Interviewer: What is the target, and what does the binder look like before anything is changed?

Designer: The target is a phage gp6-like head-tail connector protein, from a family that helps join the capsid to the tail in tailed phages. Its sequence, possibly one domain of the full protein, is: MRLSVVTPAVEPGITVDDAKKHLRVEHTEDDAYIAGLIEAAFVWIDAPDGWLGRAVREQGFEARFAGFCQRLGGYWVPWLSLPLRPVSAVTAVLYLDGSGNEQTLAPADYRFADTELRPAPGKSWPVTLDGPETVRVRFTAGYSEIPAPIRQAVLLLVGQWYVAREAVGKSDQAELPFAVSNLLSPYRVWTV

The binder is a 64-residue minibinder, and its starting sequence is: MSRFERLREEARQAETPEETLAWAREALRRRQPPQDVAHLVLERWSALAKQGKLTNSPYAQYLQ

This is the structural model for those sequences.
Amino acid sequence: MRLSVVTPAVEPGITVDDAKKHLRVEHTEDDAYIAGLIEAAFVWIDAPDGWLGRAVREQGFEARFAGFCQRLGGYWVPWLSLPLRPVSAVTAVLYLDGSGNEQTLAPADYRFADTELRPAPGKSWPVTLDGPETVRVRFTAGYSEIPAPIRQAVLLLVGQWYVAREAVGKSDQAELPFAVSNLLSPYRVWTV
Amino acid sequence: MSRFERLREEARQAETPEETLAWAREALRRRQPPQDVAHLVLERWSALAKQGKLTNSPYAQYLQ
């Protein structure tokens, strides 16, 4: 299974003005720097490969699977598990048919609940070409409103980096600060 | 060449905003200091913005 971003976040999740209020910065000379720090904080924690293992800012993704069935606990199951949550919508399901032609599965032919994409009642998965990445699922995931603990964690990272700006290139710190990881840990989804 | 300068050279190889973010995620996975990674993302995105390659970012208005 491979995951890619199809539609980057439209909203920043945390605005430069939000961060400036937290920092008590009243001038505009550092607006670009603060914007960069906010994005770097999300690079660290947000999907597709972030520390949390979930989507935070709402984005469009594509997950690619070797088929419509997967092995789970020693059994083959007729559903796909999407790799990020919370999912707000499955927007398209595409597949390569047995002749290698791309097809779009009709929305009425599938259902999504929890993290599982299944055939709709009375339907079955179509025949696909054998091979990797023959099924592509497009979906949106992330929060419509970022939970307050996650917002606070990002603000703490930005604040720490802003105050200690002169430490660039001089620090060996590679872990999330304890206060930050404590705020984030209830949201963390552990992956393999 | 210092560790920071090696990181900077890596970041400068990114030719798109998406490549810059991919580099940053890999650097963090290698446990490089997040503050250094953040600075280098900003530095590289600023360069890309000057080339007109960051116009669709929510932060493009801040990067001249």

Interviewer: How does that starting design sit on the target?

Designer: It is modelled as three helices and a tail. Helix 3 runs through the middle: its Gln35 and Ala38 meet the target's Trp161, and its Leu42 meets the target's Ala32 and Tyr33. Helix 1 places Phe4 against the target's Val168 and Gly169. Helix 2 brings Leu28 to the target's Val43 and Trp44. In the tail, Tyr59 and Tyr62 lie along the target helix that contains Ala35. These structures are computed, and so is every verdict on whether a change strengthens, weakens or keeps binding; nothing here is measured.

Interviewer: Start with Gln35, on helix 3. Is binding to the target preserved in the Q35S variant?

Designer: No, it's predicted to be reduced, so the starting design remains the running best. Gln35 rests on the target's Trp161 and Val168, and its side chain hydrogen-bonds to the backbone of Trp161 and Ala164. The model gives Ser35 no reliable placement, so its contacts can't be compared. Serine's shorter side chain probably fills less of this site.

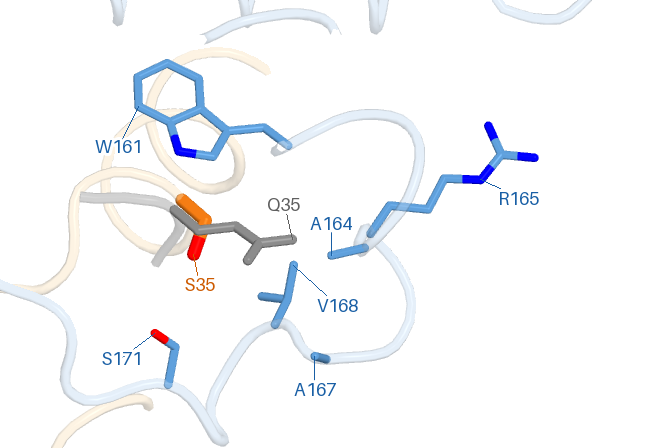
Q35S near the target's Trp161, Ala164 and Val168, with the old side chain in gray, the new one in orange and the target's residues in blue. In every panel, a dashed line is a polar contact in that particular model; some don't hold up in repeat predictions, and the text doesn't count them.

Interviewer: Now the same position with a greasy side chain. Assuming the Q35L variant were built, would it beat the running best at binding the target?

Designer: Probably not; they'd be even, by prediction, and Gln35 stays. Leu35 gives up both hydrogen bonds but touches the target's Trp161, Ala164, Ala167 and Val168. The likely reading is that nonpolar contact makes up for the lost polar ones. Leucine has a reach that serine lacks.

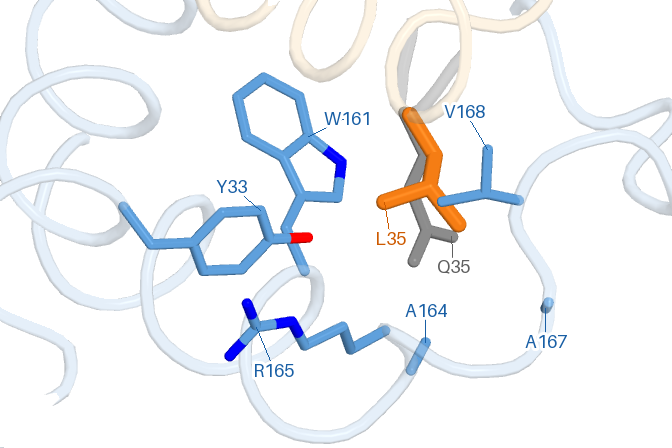
Q35L beside the target's Trp161, Ala164, Ala167 and Val168.

Interviewer: Move to the tail, where Tyr62 touches the target's Val16, Asp31, Ala32 and Ala35. If the binder carried Y62V, would its binding to the target get stronger?

Designer: No, the prediction is that it would weaken instead, so Tyr62 stays. The model doesn't settle on a position for Val62, which leaves no new contacts to describe. Valine is smaller than tyrosine and has no polar group, and either loss could matter beside a mixed surface that includes Asp31.

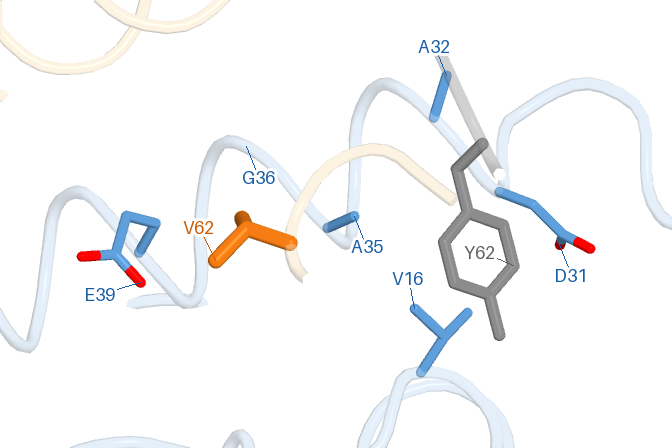
Y62V laid onto the earlier design's placement, near the target's Val16, Asp31, Ala32 and Ala35.

Interviewer: Back on helix 3, Leu42 sits against the target's Ala32 and Tyr33. Does L42I help or hurt?

Designer: Helps, and the predicted gain is large. This change is carried forward, so the running best now has Ile42. The new side chain keeps Tyr33, leaves Ala32 and reaches the target's Gly36 and Leu37. Leucine and isoleucine are equally large and greasy, so the difference probably lies in shape, though the contacts alone don't account for so big a gain.

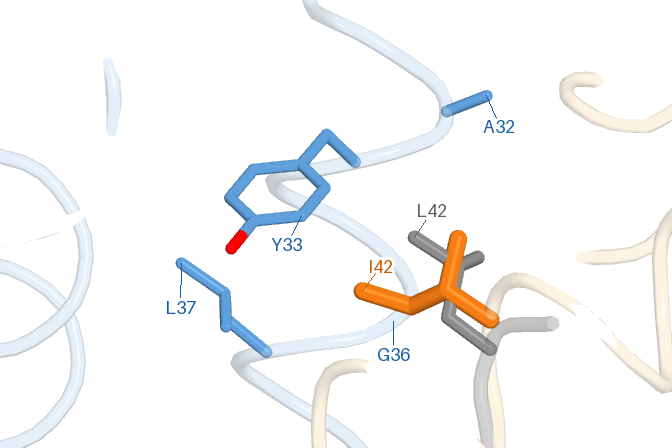
L42I at the target's Ala32, Tyr33, Gly36 and Leu37.

Interviewer: Arg31, in the loop before helix 3, forms a salt bridge with the target's Glu175. With respect to the target, is the R31K variant predicted to be an improvement on the running best?

Designer: No, roughly equal, and Arg31 is kept. Lys31 has the same positive charge, but in the model it loses the salt bridge and only grazes the target's Ala174. That suggests the bridge to Glu175 adds little to predicted binding.

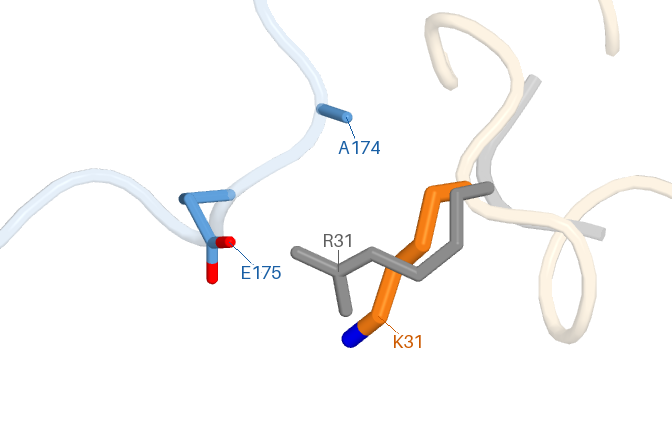
R31K near the target's Ala174 and Glu175.

Interviewer: On helix 1, Phe4 lies on the target's Val168 and Gly169. Is binding to the target preserved in the F4E variant?

Designer: No, it's predicted to be greatly reduced, and Phe4 stays. Glu4 makes only slight contact with Val168. The whole binder also shifts: Arg31 loses its salt bridge with Glu175, while Pro33 and Pro34 lose contacts with the target's Asp172 and Ala174. A likely cause is that a negative charge is a poor replacement for an aromatic ring on a nonpolar patch.

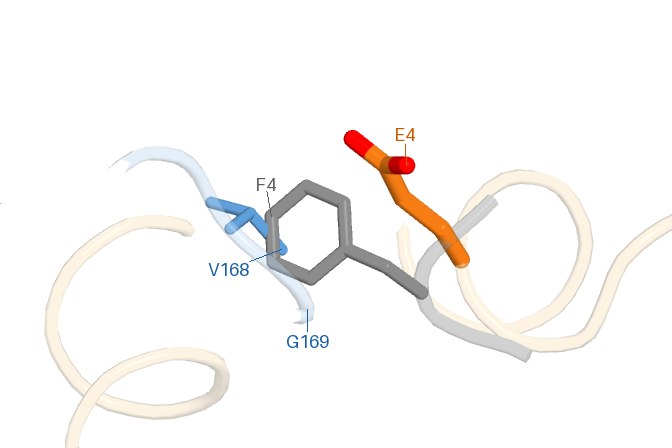
F4E against the target's Val168 and Gly169.

Interviewer: Helix 2 has Leu28 against the target's Val43 and Trp44. Assuming the L28F variant were built, would it beat the running best at binding the target?

Designer: Most likely, yes; the prediction is a plain improvement. The running best now carries Phe28 along with Ile42. Phe28 keeps both of leucine's contacts and adds the target's Ala40. The larger aromatic side chain probably covers more of this greasy surface.

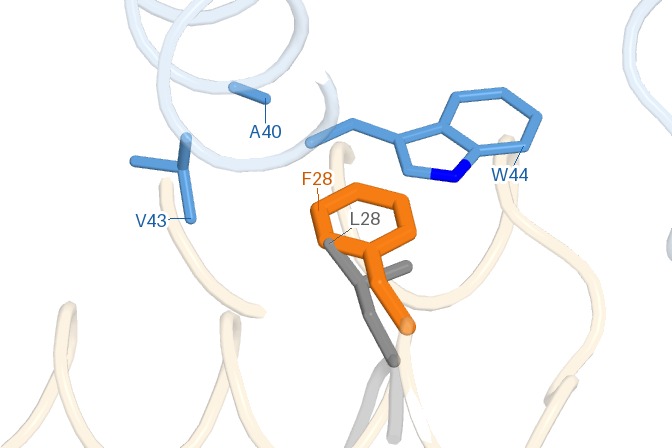
L28F on the target's Ala40, Val43 and Trp44.

Interviewer: Return to Tyr62 in the tail, this time with proline. If the binder carried Y62P, would its binding to the target get stronger?

Designer: No, it would be expected to weaken, so Tyr62 stays again. Pro62 makes only marginal contact with the target's Ala35. Nearby, Pro58 loses the target's Glu11 and Pro12, and Tyr59 loses its hydrogen bond to the backbone of Pro12. Like valine, proline is smaller than tyrosine and has no polar side chain to offer, which may be why both fall short.

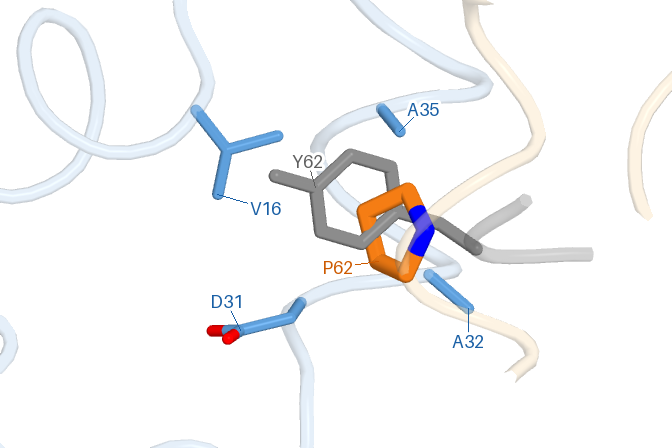
Y62P near the target's Val16, Asp31, Ala32 and Ala35.

Interviewer: What about a charge at position 42, where Ile42 now meets the target's Tyr33, Gly36 and Leu37? Does I42R help or hurt?

Designer: Hurts, and badly, by prediction; Ile42 is retained. Arg42 still touches Tyr33 and Leu37 but loses Gly36. Val41 and Trp45 pick up contacts, while Gln35 loses the target's Val168 and Pro58 loses Glu11 and Pro12. A long, charged side chain is probably a poor fit where a compact, greasy one sat.

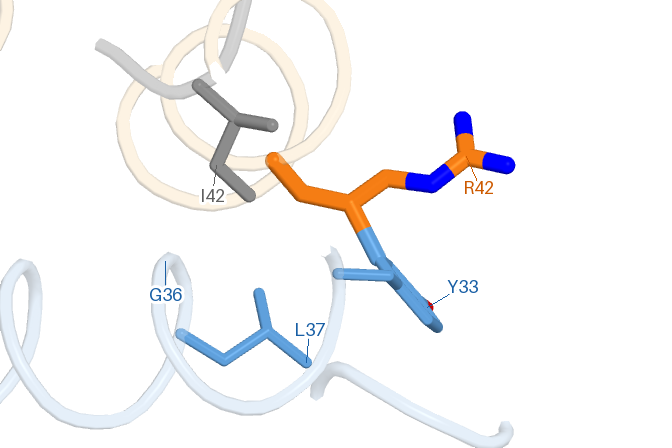
I42R beside the target's Tyr33, Gly36 and Leu37.

Interviewer: Next, two changes at once: F28K on helix 2 and I42G on helix 3. With respect to the target, is this double mutant predicted to be an improvement on the running best?

Designer: Yes, an improvement, and a large one. Both changes are carried forward. Lys28 keeps the target's Val43 and Trp44, gives up Ala40, and gains a salt bridge with the target's Asp49 plus hydrogen bonds to the backbone of Val43 and Asp49. Gly42 has only light contact with Ala32, Tyr33 and Gly36. The binder also shifts, bringing Val37 onto Trp44. Lysine's positive charge suits Asp49, but the two changes were never separated, so neither can claim the gain.

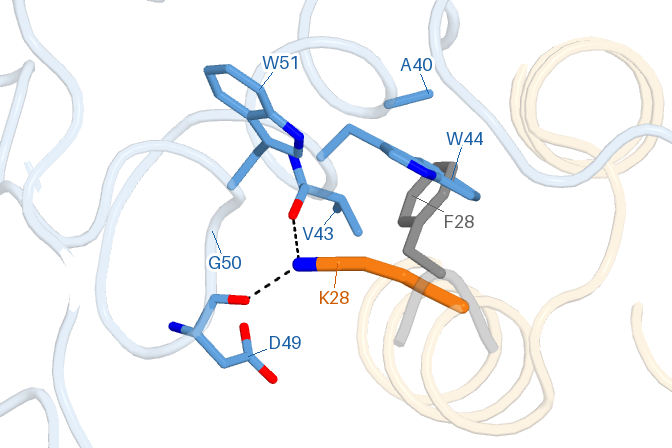
F28K, one of the pair, near the target's Val43, Trp44 and Asp49.

Interviewer: Asp36 on helix 3 hydrogen-bonds through its side chain to the backbone of the target's Gly169. Is binding to the target preserved in the D36N variant?

Designer: Yes, essentially preserved, according to the prediction, so Asp36 stays. Asn36 keeps that hydrogen bond. Elsewhere Gln61 gains one to the backbone of the target's Val10, and Pro34 loses Trp161. The negative charge itself is apparently not needed here.

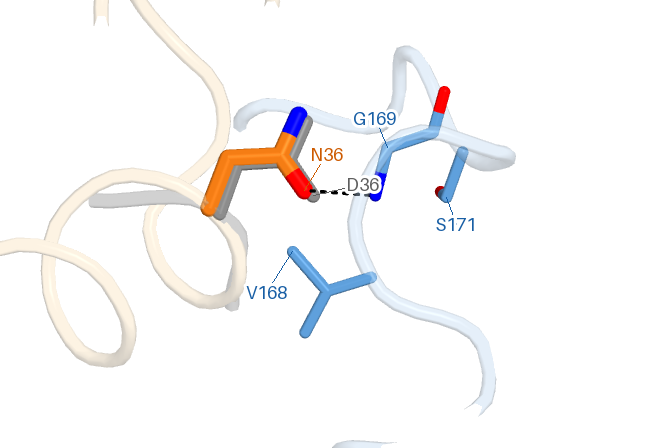
D36N by the target's Val168, Gly169 and Ser171.

Interviewer: Leu21, on helix 2, touches the target's Glu39. Assuming the L21Y variant were built, would it beat the running best at binding the target?

Designer: Probably not; they're predicted to be even, and Leu21 remains. Tyr21 keeps Glu39 and adds the target's Val43. Arg25 gains a salt bridge with Asp49 just as Lys28 loses its own, and Tyr62 loses Val16. These gains and losses may roughly cancel.

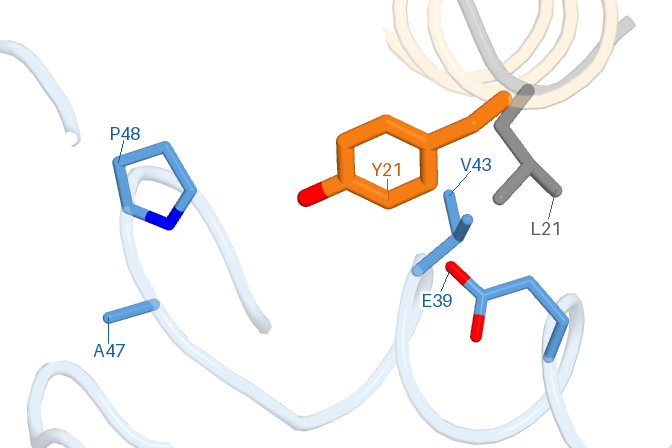
L21Y near the target's Glu39, Val43 and Pro48.

Interviewer: Another pair, both on helix 3: A38I, facing the target's Trp161, and W45Y, facing Ala35, Gly36 and Glu39. If the binder carried both, would its binding to the target get stronger?

Designer: No, the prediction is that it would weaken, so Ala38 and Trp45 stay. Yet Ile38 adds the target's Leu37, Ala40 and Trp44, and Tyr45 keeps its contacts and gains a hydrogen bond to Glu39. Ser46 does lose its hydrogen bond to the backbone of Tyr33, and Pro34 loses Trp161. The contacts don't clearly explain the result, and the pair can't be untangled.

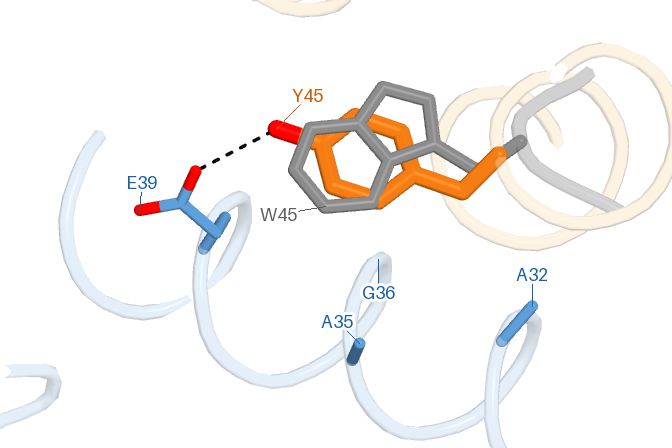
W45Y, one of the pair, at the target's Ala35, Gly36 and Glu39.

Interviewer: On helix 1, Arg3 hydrogen-bonds to the backbone of the target's Ser171. Does R3E help or hurt?

Designer: Neither, by prediction, and Arg3 is kept. Glu3 has no lasting contact with the target, so the hydrogen bond is gone. Pro33 also loses Gln173, while Gln61 gains a hydrogen bond to the backbone of Val10. Arg3's contact seems dispensable.

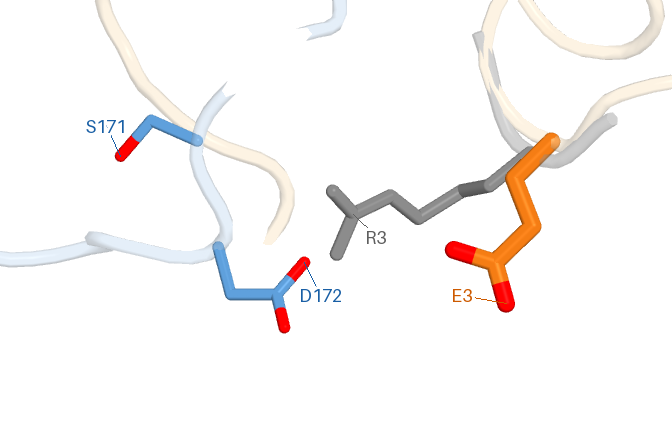
R3E near the target's Ser171 and Asp172.

Interviewer: Tyr62 once more. In the running best it touches the target's Pro12, Val16, Ala35, Ile38 and Glu39, with a hydrogen bond to Glu39. Is the Y62N variant predicted to be an improvement?

Designer: No, roughly equal, so Tyr62 stays. Asn62 touches Thr15 and Ala35, its side chain hydrogen-bonds to the backbone of Ala35, and its own backbone pairs with that of Val16. Asparagine is small but polar, so new hydrogen bonds may offset the lost ring. Valine and proline have no such side chain.

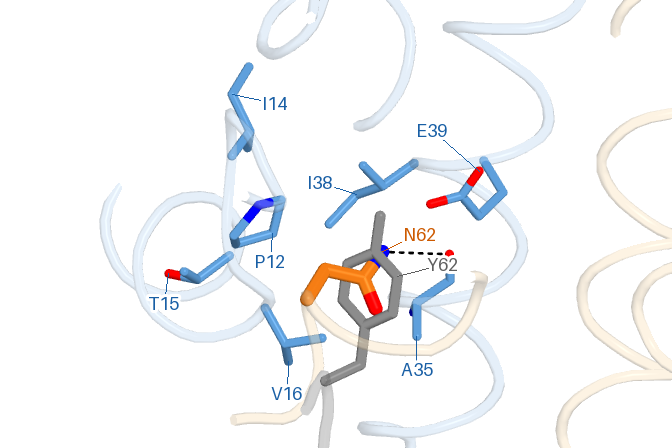
Y62N among the target's Pro12, Thr15, Val16, Ala35 and Glu39.

Interviewer: Two more helix 3 changes together: E43M, at the edge of the target's Tyr33, and S46T, which hydrogen-bonds to that residue's backbone. Is binding preserved in this double mutant?

Designer: Yes, essentially preserved, the prediction says, and neither change is adopted. Met43 makes fuller contact with Tyr33, and Thr46 keeps serine's hydrogen bond. Threonine retains the hydroxyl, which fits that bond surviving, but the extra methionine contact brings no predicted gain for the pair.

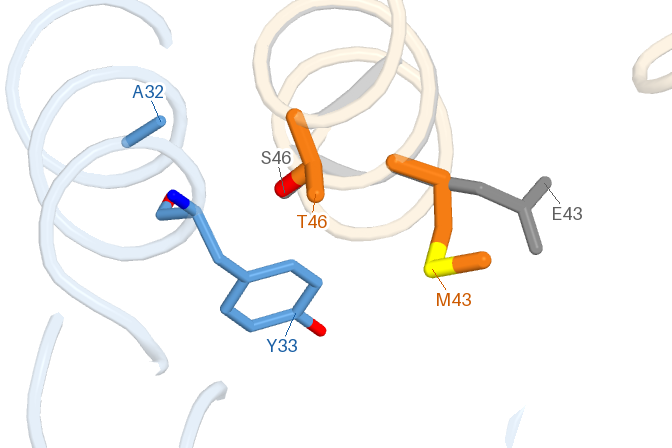
S46T and E43M around the target's Ala32 and Tyr33.

Interviewer: And Pro34, at the start of helix 3, against the target's Trp44, Trp161 and Ala174? Assuming the P34T variant were built, would it beat the running best?

Designer: Probably not; the two are predicted to be even, and Pro34 stays. Thr34 keeps all three contacts, adds Glu175 and forms a backbone-to-backbone hydrogen bond with Gln173. Pro33 swaps Gln173 for Ser171. The added contacts bring no clear predicted benefit.

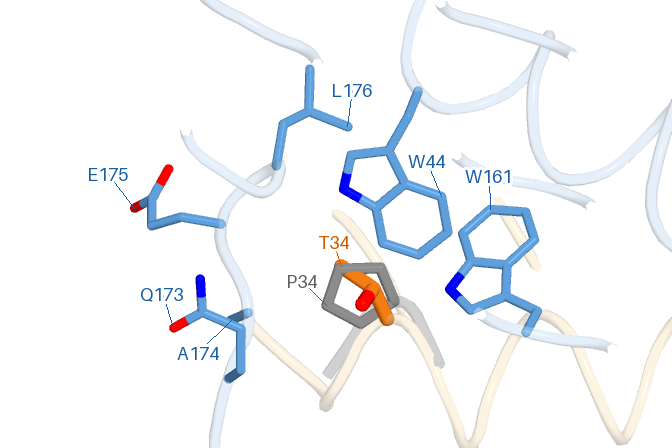
P34T by the target's Trp44, Trp161, Gln173, Ala174 and Glu175.

Interviewer: Which design stands at the end?

Designer: The double mutant with Lys28 and Gly42 is the overall best, predicted to bind far better than the start. Those are its only two differences from the starting design. Its sequence is: MSRFERLREEARQAETPEETLAWAREAKRRRQPPQDVAHLVGERWSALAKQGKLTNSPYAQYLQ

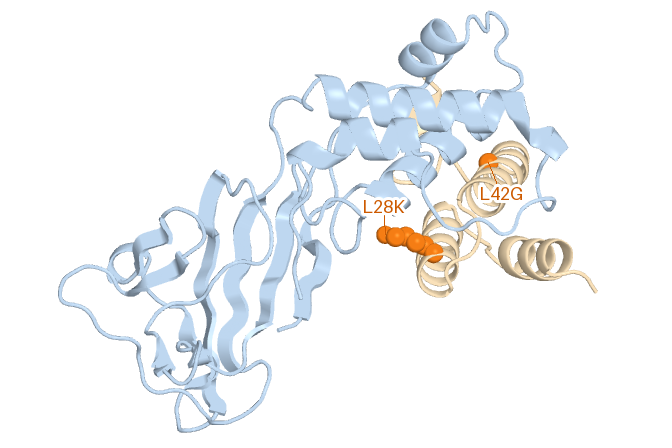
The whole final complex, with the target in pale blue, the binder in pale orange and the side chains that differ from the start as orange spheres.

Interviewer: So what does this target want from a binder?

Designer: The predictions favor an aromatic, uncharged residue at position 4, against Val168 and Gly169; glutamate there costs a lot. At position 35, they favor a side chain long enough to cover Trp161: glutamine and leucine come out even, serine worse. At position 28, phenylalanine beats leucine beside Val43 and Trp44, and lysine can also reach Asp49, though it was tried only together with Gly42.

Position 42, facing Tyr33 and Gly36, is the most sensitive. Isoleucine is favored over leucine, arginine is strongly disfavored, and glycine does well alongside Lys28. At position 62, tyrosine or asparagine is favored over valine or proline, which hints that a polar side chain helps there.

Other positions look forgiving. Single changes at 3, 21, 31, 34 and 36 leave predicted binding about level, as does the pair at 43 and 46. Ala38 and Trp45 are best left alone together, since changing both is predicted to hurt, and which one matters is unknown. Above all, the predictions favor matching the surface over counting contacts: several changes add contacts without any predicted gain.